Redesigning a minibinder for a bacterial ATP-binding protein, one step at a time

Our target is an ATP-binding protein from Ktedonobacterales, and the sequence shown may be just one domain of it. Against it we set a small binder of 64 residues. Structures and outcomes alike are computed, not measured, and any predicted effect on binding could be mistaken.

The target sequence: MFPMKKLLIICGISFAGKSTLARALTERFHYPEVDVDEVKYELYGSAIQDEELRPEDWERTYAETDQRIEHYLQAGKSVVDASRYFTKQERELARRIAMSQNAELVTIFVDTPKAVAQQRLLANRENPARRNVTDADFAAILEAMEPPTADEQPLVLPYGEQIEHWIARNISALS
The starting binder: MKEYVSFEDLLDYFKNNKKMRKFIKKLEKEYGKEISTDEFVEAVRENLSSQDLYNAYMALYILQ

A model of the two together, with the target as the first chain:
């Protein structure tokens, strides 16, 4: 019996720890990762400013991102995307992609309190390890974030649980 | 990408985003039933955050 290939989507607010979990999954299971920002820079150059992009440029970026997910699934590979999926409608798009490729959608929610994420954002401003997020952008993410509902059957990473322990107890859903 | 998007579709998409819904309702009073995608994007770019702009682009992608 071969396990079904998976589309693993990781959602949560900025600085919740999505990138750390995505890296752990890609390293542990050798899953490729797709990131909408990396696609944007590949198509338009790493110096591109968001104000220079038009709606059709974003349509192309999203379509290319989805096509890369489809390509990995068609090749029989599970794939991780932690770069989108704030809303239920975004996650429903991912569900349709997974279904079209005979893959299982695995929805993962990194449940970090906003106060902790905000502390990490402030620490990153002082000693940057990743791209800064403005207060306005952080507030907009909080406003847009729709935590997965029970009908989405999310795997939840609670604040304070070590990632390797969490992976071990969820290993059958992740592998 | 469609040339126009209806405010009905935008308000449904953003039903759980109070800030964006308030902004979209303001635009609806000015424009009527629909707005061009270029004008919607420009309004968001000029008045809201970069993240709100990303969210607007995703909405337009899903609603096409």
């Amino acid at each position: 019996m071969f396990p079904m290939k998976k589309l693993l989507i990781i959602c949560g607010i900025s600085f919740a720890g999505k990138s750390t979990l995505a890296r752990a999954l890609t390293e542990r299971f050798h899953y490729p990762e797709v990131d909408v920002d990396e696609v944007k820079y590949e198509l338009y150059g790493s110096a591109i400013q968001d104000e220079e992009l038009r709606p059709e440029d974003w349509e192309r970026t999203y379509a290319e991102t989805d096509q890369r997910i489809e390509h990995y699934l068609q090749a029989g590979k599970s794939v991780v995307d932690a770069s989108r999926y704030f809303t239920k409608q975004e996650r429903e798009l991912a569900r349709r992609i997974a279904m079209s490729q005979n893959a299982e959608l695995v929805t993962i929610f990194v449940d970090t309190p906003k106060a902790v994420a905000q502390q990490r954002l402030l620490a990153n401003r002082e000693n940057p390890a990743r791209r800064n997020v403005t207060d306005a952008d952080f507030a907009a993410i909080l406003e847009a974030m729709e935590p997965p509902t029970a009908d989405e059957q999310p795997l939840v990473l609670p604040y304070g649980e070590q990632i390797e322990h969490w992976i071990a107890r969820n290993i059958s859903a992740l592998s | 990408m469609k040339e126009y998007v209806s405010f009905e579709d935008l308000l449904d998409y953003f039903k759980n985003n109070k800030k964006m819904r308030k902004f979209i309702k303001k635009l609806e009073k000015e424009y009527g039933k629909e707005i061009s995608t270029d004008e919607f994007v420009e309004a968001v770019r000029e008045n809201l955050s970069s993240q709100d702009l990303y969210n607007a682009y995703m909405a337009l992608y899903i609603l096409q």

The site on the target is largely helical. One stretch runs from Asp50 to Ala63, with Trp58 in the middle; beside it lie Gln89, Glu90 and Leu93, and at the other end a patch from Ala136 to Pro147. The binder faces it mostly with its fourth helix, residues 50 to 62, helped by its N-terminus and the loop around residue 16. At each step, substitutions go into the best design so far, which I call the reference.

1. With p.Tyr13Ser + p.Gln51Lys + p.Tyr61Asp, the predicted hold of the binder on the target loosens greatly. In the reference, binder Tyr13 on helix 1 rests against target Gln89, Gln51 on helix 4 lies over target Asp137, Ala140 and Ile141, and Tyr61 further along covers target Tyr62 and Leu93. The model gives no trustworthy placement for the variant, so its new contacts are unknown. Losing two aromatic rings at once probably hurts, but the substitutions can't be separated. The reference stays.

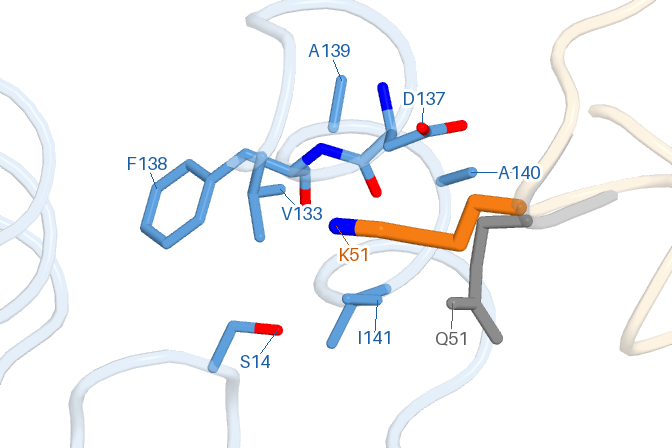
Close-up of p.Gln51Lys laid onto the earlier design's pose, old side chain gray, new one orange, and target residues including Asp137, Ala140 and Ile141 blue. Here and below, any dashes link polar atoms that lie close in one sampled model; only those that persist from model to model count as bonds in the text.

2. One would expect the p.Asp38Glu + p.Arg45Tyr + p.Asp52Glu variant, compared with the reference, to bind the target much more weakly. Binder Asp38 and Arg45 sit on helix 3, where Asp38 forms a salt bridge with target Arg54 and Arg45 lies against target Glu51. Asp52, on helix 4, has little contact. Again the variant's pose can't be trusted. Tyr45 gives up a positive charge beside an acidic residue, which may matter, though nothing here isolates it. The reference stays.

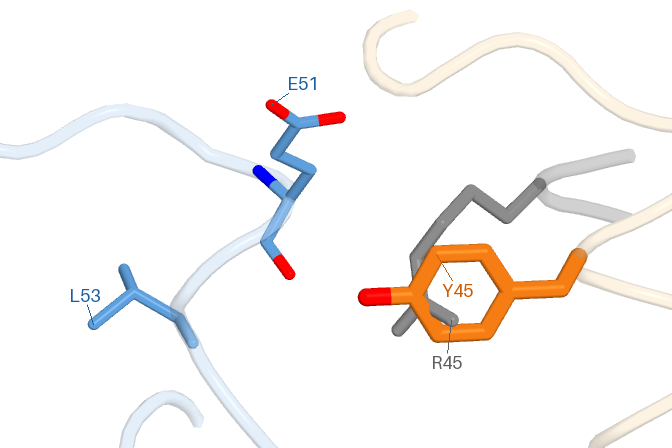
Close-up of p.Arg45Tyr laid onto the earlier design's pose, with target Glu51 and Leu53 drawn.

3. Entry — p.Gln51Met + p.Met58Thr, binder against the target: a predicted improvement on the reference. Both positions are on helix 4. Met51 keeps the contacts of Gln51 with target Asp137, Ala140 and Ile141, including the hydrogen bond from its own backbone to Asp137. Thr58 gives up target Arg84, stays against Tyr62 and Glu90, and gains a hydrogen bond to Trp58. A greasy side chain plausibly suits Ala140 and Ile141 better than an amide does, but the pair is tested only together. Both substitutions are carried forward.

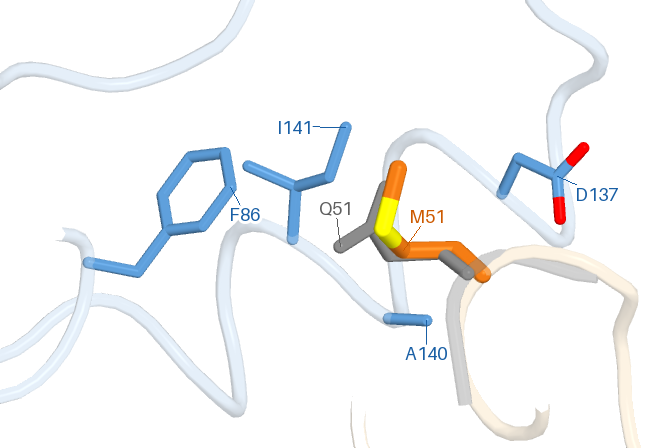
Close-up of p.Gln51Met, with target Phe86, Asp137, Ala140 and Ile141 drawn.

4. If the binder is given p.Asn16Arg + p.Met51Trp, it will likely bind the target far worse. Arg16, in the loop before helix 2, still touches target Glu146 but loses the hydrogen bond that Asn16 makes to it. Trp51 keeps everything Met51 has and adds target Phe86. On contacts alone, then, the size of the drop goes unexplained. Trp may simply be too bulky for this spot, but that is a guess, and Arg16 could share the blame. The reference stays.

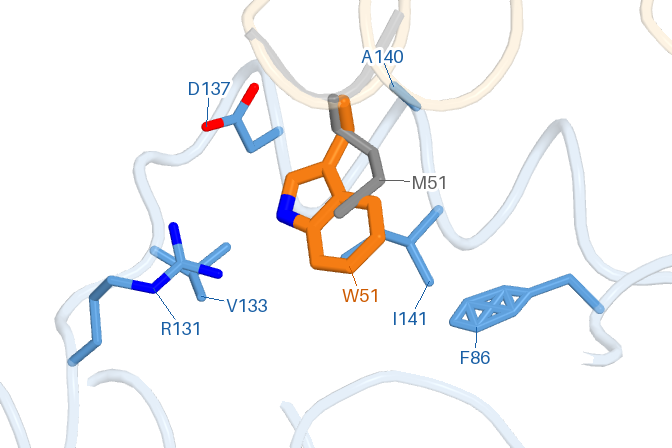
Close-up of p.Met51Trp, with target residues including Phe86, Asp137, Ala140 and Ile141 drawn.

5. The binder bearing p.Tyr61Val is predicted to stick to the target about as well as the reference. Near the end of helix 4, Tyr61 touches target Glu59, Tyr62, Ala63 and Leu93 and hydrogen-bonds to Asp66. Val61 loses that bond along with Ala63 and Leu93, but holds on to Glu59 and Tyr62 and reaches Trp58. Apparently a compact greasy side chain can do enough here without the ring. The reference stays, with Tyr61.

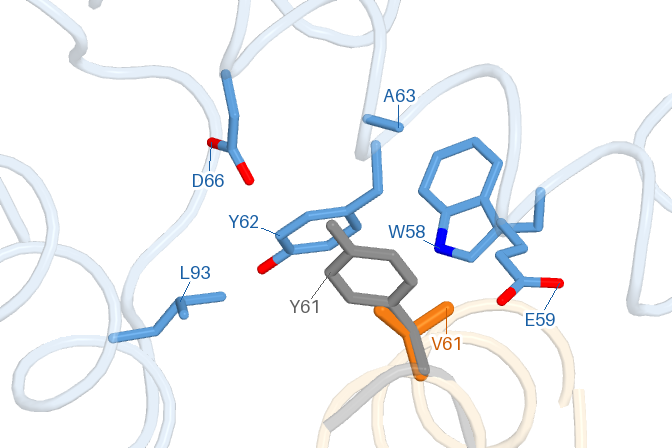
Close-up of p.Tyr61Val, with target residues including Trp58, Glu59, Tyr62, Asp66 and Leu93 drawn.

6. When you put p.Tyr54Arg into the binder, predicted affinity for the target rises. This position is in the middle of helix 4, where Tyr54 lies on target Trp58. Arg54 keeps that contact and adds salt bridges with target Asp37 and Asp50, at the price of sitting near the like charge of Lys40. As the only substitution, it earns the credit, and opposite charges are the likely reason. It is carried forward. From here on, note that binder and target each have an Arg54.

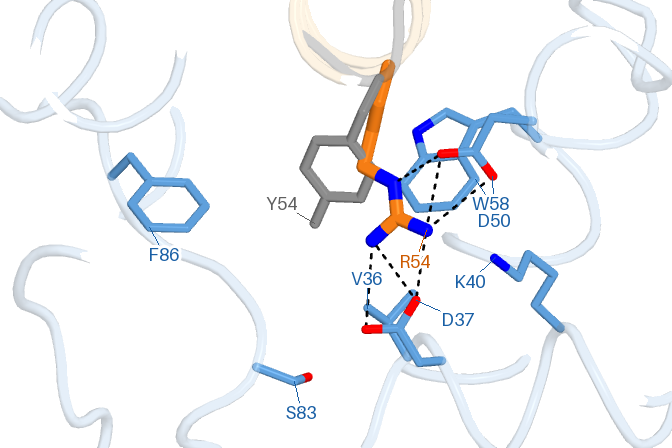
Close-up of p.Tyr54Arg, with target residues including Asp37, Lys40, Asp50 and Trp58 drawn.

7. With p.Lys18Glu + p.Leu53Gln + p.Ile62Gly, the predicted hold of the binder on the target loosens greatly. Glu18, at the start of helix 2, keeps its backbone hydrogen bond to target Glu143. On helix 4, Gln53 loses the contact Leu53 makes with target Glu51, and Gly62 loses the one Ile62 makes with target Leu93. Binder Met1 also comes away from target Pro55 and Glu59. Missing greasy side chains are a likely cause, but which one matters most is unclear. The reference stays.

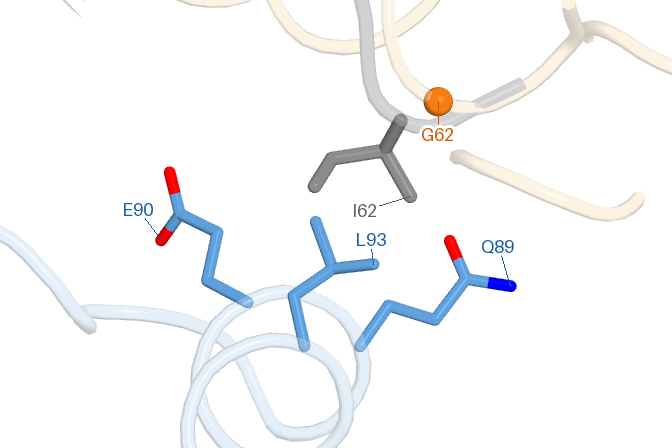
Close-up of p.Ile62Gly, with target Gln89, Glu90 and Leu93 drawn.

8. One would expect the p.Lys19Asp + p.Ser49Thr variant, compared with the reference, to bind the target about as tightly. Asp19, on helix 2, swaps a backbone hydrogen bond to target Glu143 for side-chain contact with it, acid against acid. Thr49, in the loop before helix 4, still touches target Ala136 and gains a hydrogen bond to Asp137. One change may offset the other, or neither may matter much. The reference stays.

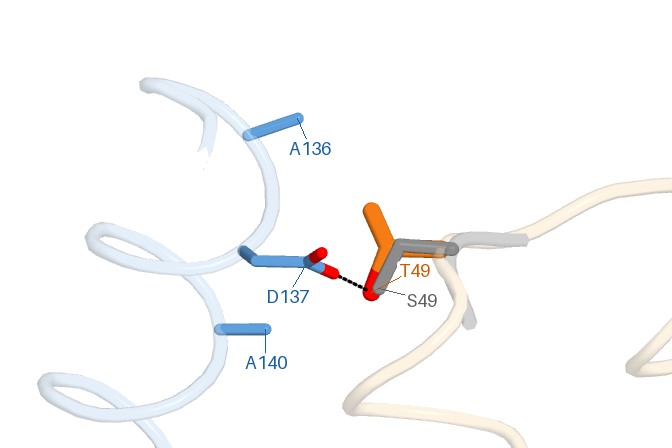
Close-up of p.Ser49Thr, with target Ala136, Asp137 and Ala140 drawn.

9. Entry — p.Lys18Glu, binder against the target: no real change from the reference is predicted. At the start of helix 2, this residue meets target Glu143 through a backbone hydrogen bond, and Glu18 keeps it. Because the backbone makes the bond, swapping the side chain probably costs little, even with acid facing acid. It also suggests that the large loss in step 7 came mainly from the other substitutions. The reference stays.

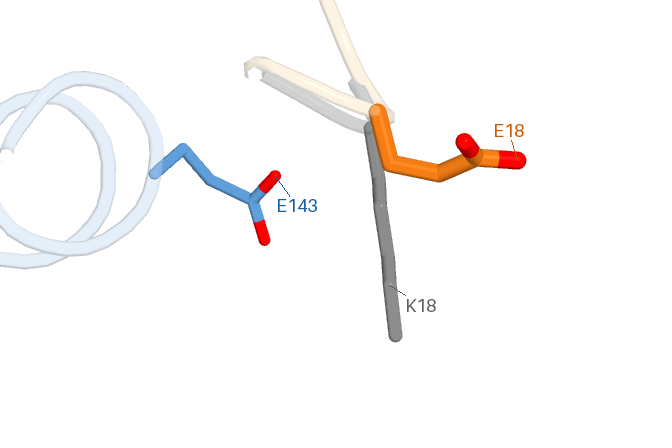
Close-up of p.Lys18Glu, with target Glu143 drawn.

10. If the binder is given p.Asn17His + p.Ser50Asn + p.Arg54Val, it will likely bind the target worse. His17, in the loop before helix 2, gains hydrogen bonds to target Glu143 and to the backbone of Ala140. Asn50, at the start of helix 4, trades a bond to target Glu51 for one to Asp50. Val54 still touches target Trp58, but its salt bridges with Asp37 and Asp50 are gone. That lost charge pairing is a likely contributor, though the three are not separated. The reference stays.

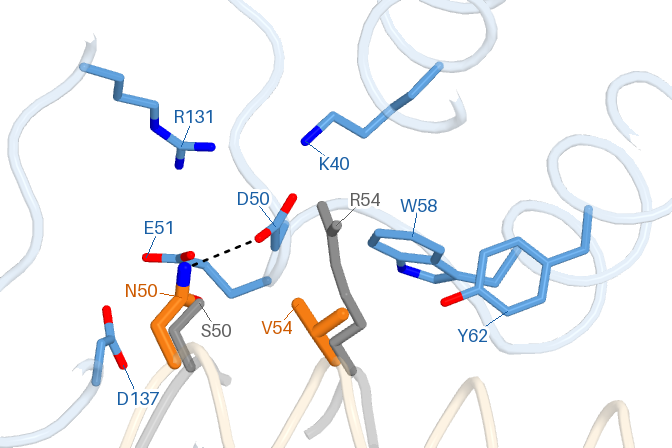
Close-up of p.Arg54Val and p.Ser50Asn, with target residues including Asp50, Glu51, Trp58 and Asp137 drawn.

11. The binder bearing p.Tyr13Arg + p.Thr58Asn + p.Leu63Val is predicted to stick to the target far worse than the reference. On helix 1, Arg13 gives up the hydrogen bond of Tyr13 to target Thr87 and most of its contact with Gln89. On helix 4, Asn58 loses target Trp58 and Tyr62 and keeps only Glu90, while Val63 gains Gln89 and Glu90. Binder Met1 and Val41 also leave target Pro55. The lost tyrosine ring may weigh heavily, but no single culprit is isolated. The reference stays.

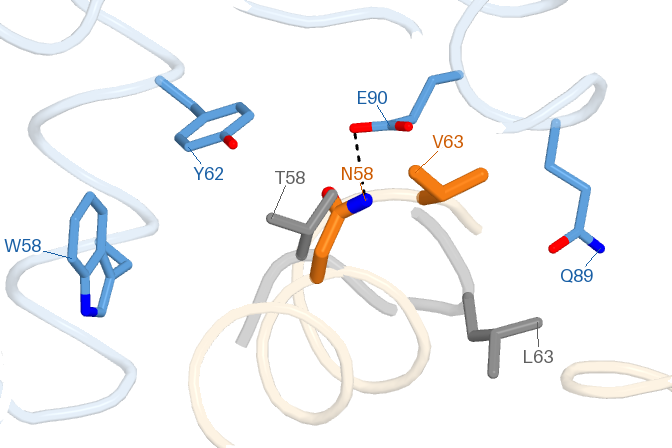
Close-up of p.Thr58Asn and p.Leu63Val, with target Trp58, Tyr62, Gln89 and Glu90 drawn.

12. When you put p.Arg54Phe + p.Thr58Ala into the binder, predicted affinity for the target roughly holds. Both lie on helix 4. Phe54 loses the salt bridges with target Asp37 and Asp50, but covers Val36 as well as Trp58. Ala58 loses the hydrogen bond to target Trp58 and the contact with Glu90, keeping Tyr62. A broad aromatic ring on Trp58 and Val36 may make up for the missing charge. The reference stays.

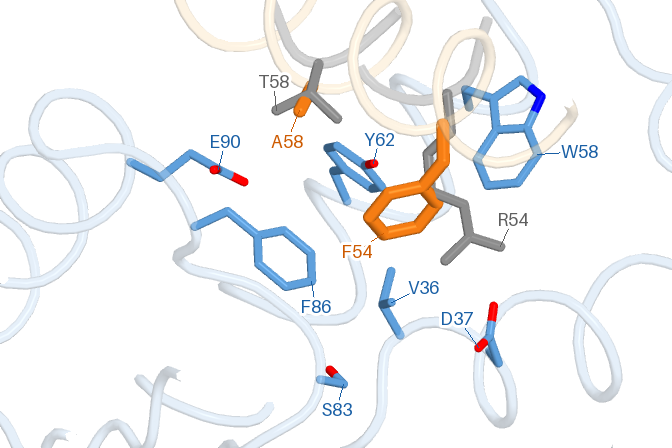
Close-up of p.Arg54Phe and p.Thr58Ala, with target residues including Val36, Asp37, Trp58 and Tyr62 drawn.

13. With p.Lys15Pro + p.Asn17Asp + p.Ile62Leu, the predicted hold of the binder on the target tightens. In the loop before helix 2, Pro15 now touches target Glu146, and Asp17 reaches Ala144 while sitting near the like charge of Glu143. Neighboring Asn16 swaps its bond to target Glu146 for one to the backbone of Met145. On helix 4, Leu62 keeps target Leu93 and adds Gln89 and Glu90. More greasy contact from Leu62 may help, but the three share the credit. All are carried forward.

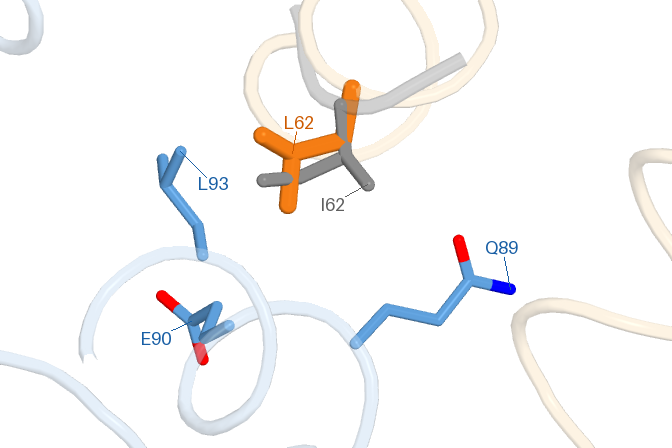
Close-up of p.Ile62Leu, with target Gln89, Glu90 and Leu93 drawn.

14. One would expect the p.Met1Asn + p.Arg54Thr variant, compared with the reference, to bind the target much more weakly. Met1, at the N-terminus, lies on target Pro55 and Glu59, and Asn1 loses both. Thr54, on helix 4, still touches target Trp58 but has no charge to offer Asp37 and Asp50. A lost greasy contact and a lost charge pairing both plausibly hurt, in proportions we can't tell. The reference stays.

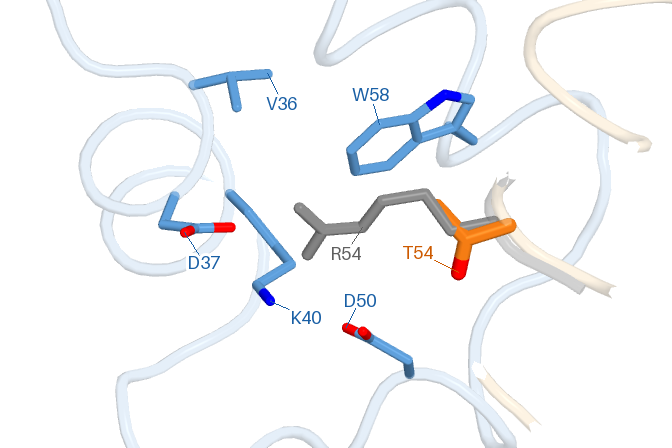
Close-up of p.Arg54Thr, with target residues including Asp37, Asp50 and Trp58 drawn.

15. Entry — p.Leu63Tyr, binder against the target: no real change from the reference is predicted. At the end of helix 4, Leu63 only grazes target Gln89. Tyr63 settles against it and adds a hydrogen bond, while binder Leu53 loses its contact with target Glu51. That loss may cancel the gain, or this edge of the site may simply count for little. The reference stays.

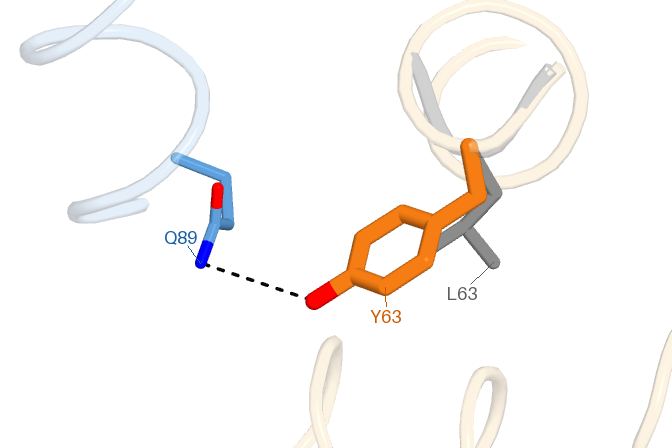
Close-up of p.Leu63Tyr, with target Gln89 drawn.

16. If the binder is given p.Tyr57Phe, it will likely bind the target no differently. On helix 4, Tyr57 touches target Leu53, Arg54, Pro55 and Trp58, and its side chain hydrogen-bonds to the backbone of Leu53. Phe57 keeps all of the contacts except that bond, and binder Arg45 now makes one to the same backbone. The ring, more than the hydroxyl, seems to be what counts. The reference stays.

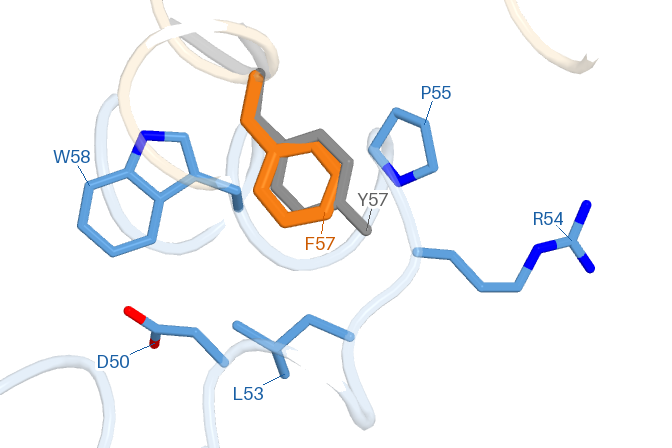
Close-up of p.Tyr57Phe, with target residues including Leu53, Arg54, Pro55 and Trp58 drawn.

17. The binder bearing p.Asp12Arg is predicted to stick to the target about as well as the reference. On helix 1, this residue sits at the rim, and both Asp12 and Arg12 come only loosely near target Gln89. Even a full reversal of charge has little to act on there, which probably explains the result. Binder Met1 loses target Glu59 but not Pro55. The reference stays.

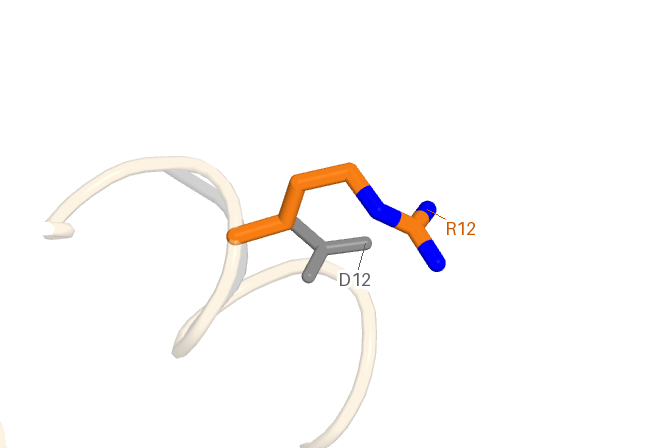
Close-up of p.Asp12Arg, with no target residue close enough to be drawn.

18. When you put p.Met1Gln + p.Lys18Ile + p.Arg54Gln into the binder, predicted affinity for the target falls sharply. Gln1 loses target Pro55 and Glu59. Ile18, on helix 2, grazes target Glu143 just as Lys18 does. Gln54, on helix 4, keeps Trp58 and a hydrogen bond to Asp50, but has no charge for a salt bridge. Position 18 looks the least likely cause; positions 1 and 54 can't be told apart. The reference stays.

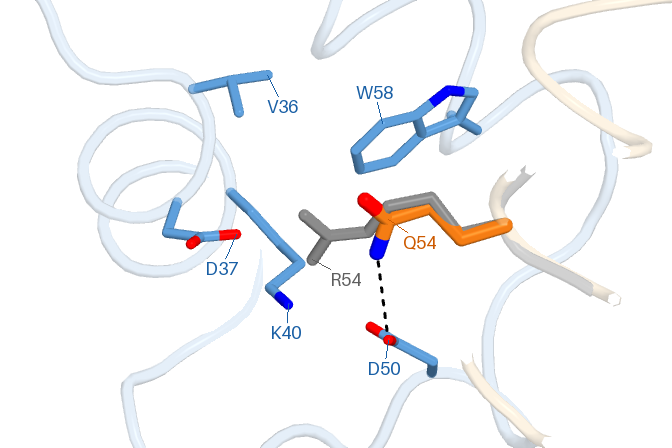
Close-up of p.Arg54Gln, with target residues including Asp37, Asp50 and Trp58 drawn.

19. With p.Met51Ala + p.Tyr57His, the predicted hold of the binder on the target loosens. Both are on helix 4. Ala51 keeps the backbone hydrogen bond to target Asp137 and touches Ile141, but no longer reaches Ala140. His57 loses target Leu53, both the contact and the bond to its backbone. A smaller side chain at 51 and a more polar ring at 57 may each cost something. The reference stays.

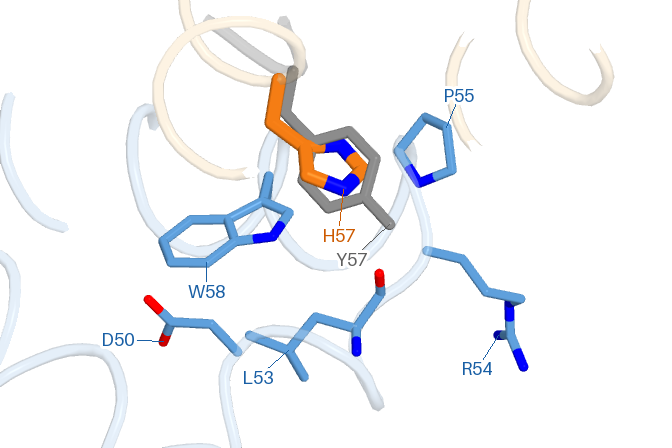
Close-up of p.Tyr57His, with target residues including Leu53, Arg54, Pro55 and Trp58 drawn.

So the overall best is the design from step 13, predicted to bind far better than the start. It carries p.Lys15Pro, p.Asn17Asp, p.Gln51Met, p.Tyr54Arg, p.Met58Thr and p.Ile62Leu.

The final binder: MKEYVSFEDLLDYFPNDKKMRKFIKKLEKEYGKEISTDEFVEAVRENLSSMDLRNAYTALYLLQ

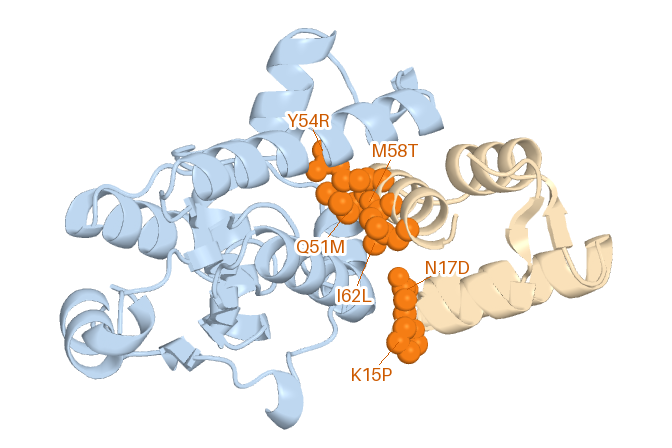
The whole final complex, target pale blue and binder pale orange, with side chains that differ from the start as orange spheres.

What does this target want from a binder? The predictions favor a fourth helix that carries most of the interface. At 51 they favor a mid-sized greasy side chain, methionine, over target Ala140 and Ile141; Lys, Trp and Ala all appear in weaker variants, though always with company. At 54 they favor arginine, which meets target Asp37 and Asp50 while covering Trp58. Phe seems tolerable there, while Val, Thr and Gln appear only in losing combinations. At 57 they favor a tyrosine or phenylalanine ring, and at 62 a greasy side chain, leucine in the best design, facing target Leu93.

Away from that helix, they favor keeping Met1 on target Pro55 and Tyr13 near Thr87 and Gln89, since every variant that replaces either one does much worse, though never as a lone change. Thr58 belongs to the best design, but its own share is unproven. Positions 12, 18 and 61 each accept a single substitution with little predicted effect, as 63 does with tyrosine, so they are poor places to look for large gains. What to avoid, then, is stripping greasy or aromatic side chains from the center, leaving target Asp37 and Asp50 without a partner unless a large ring takes over, and assuming that more contact always means tighter binding: Trp51 touches more of the target, and its variant is still predicted to do far worse.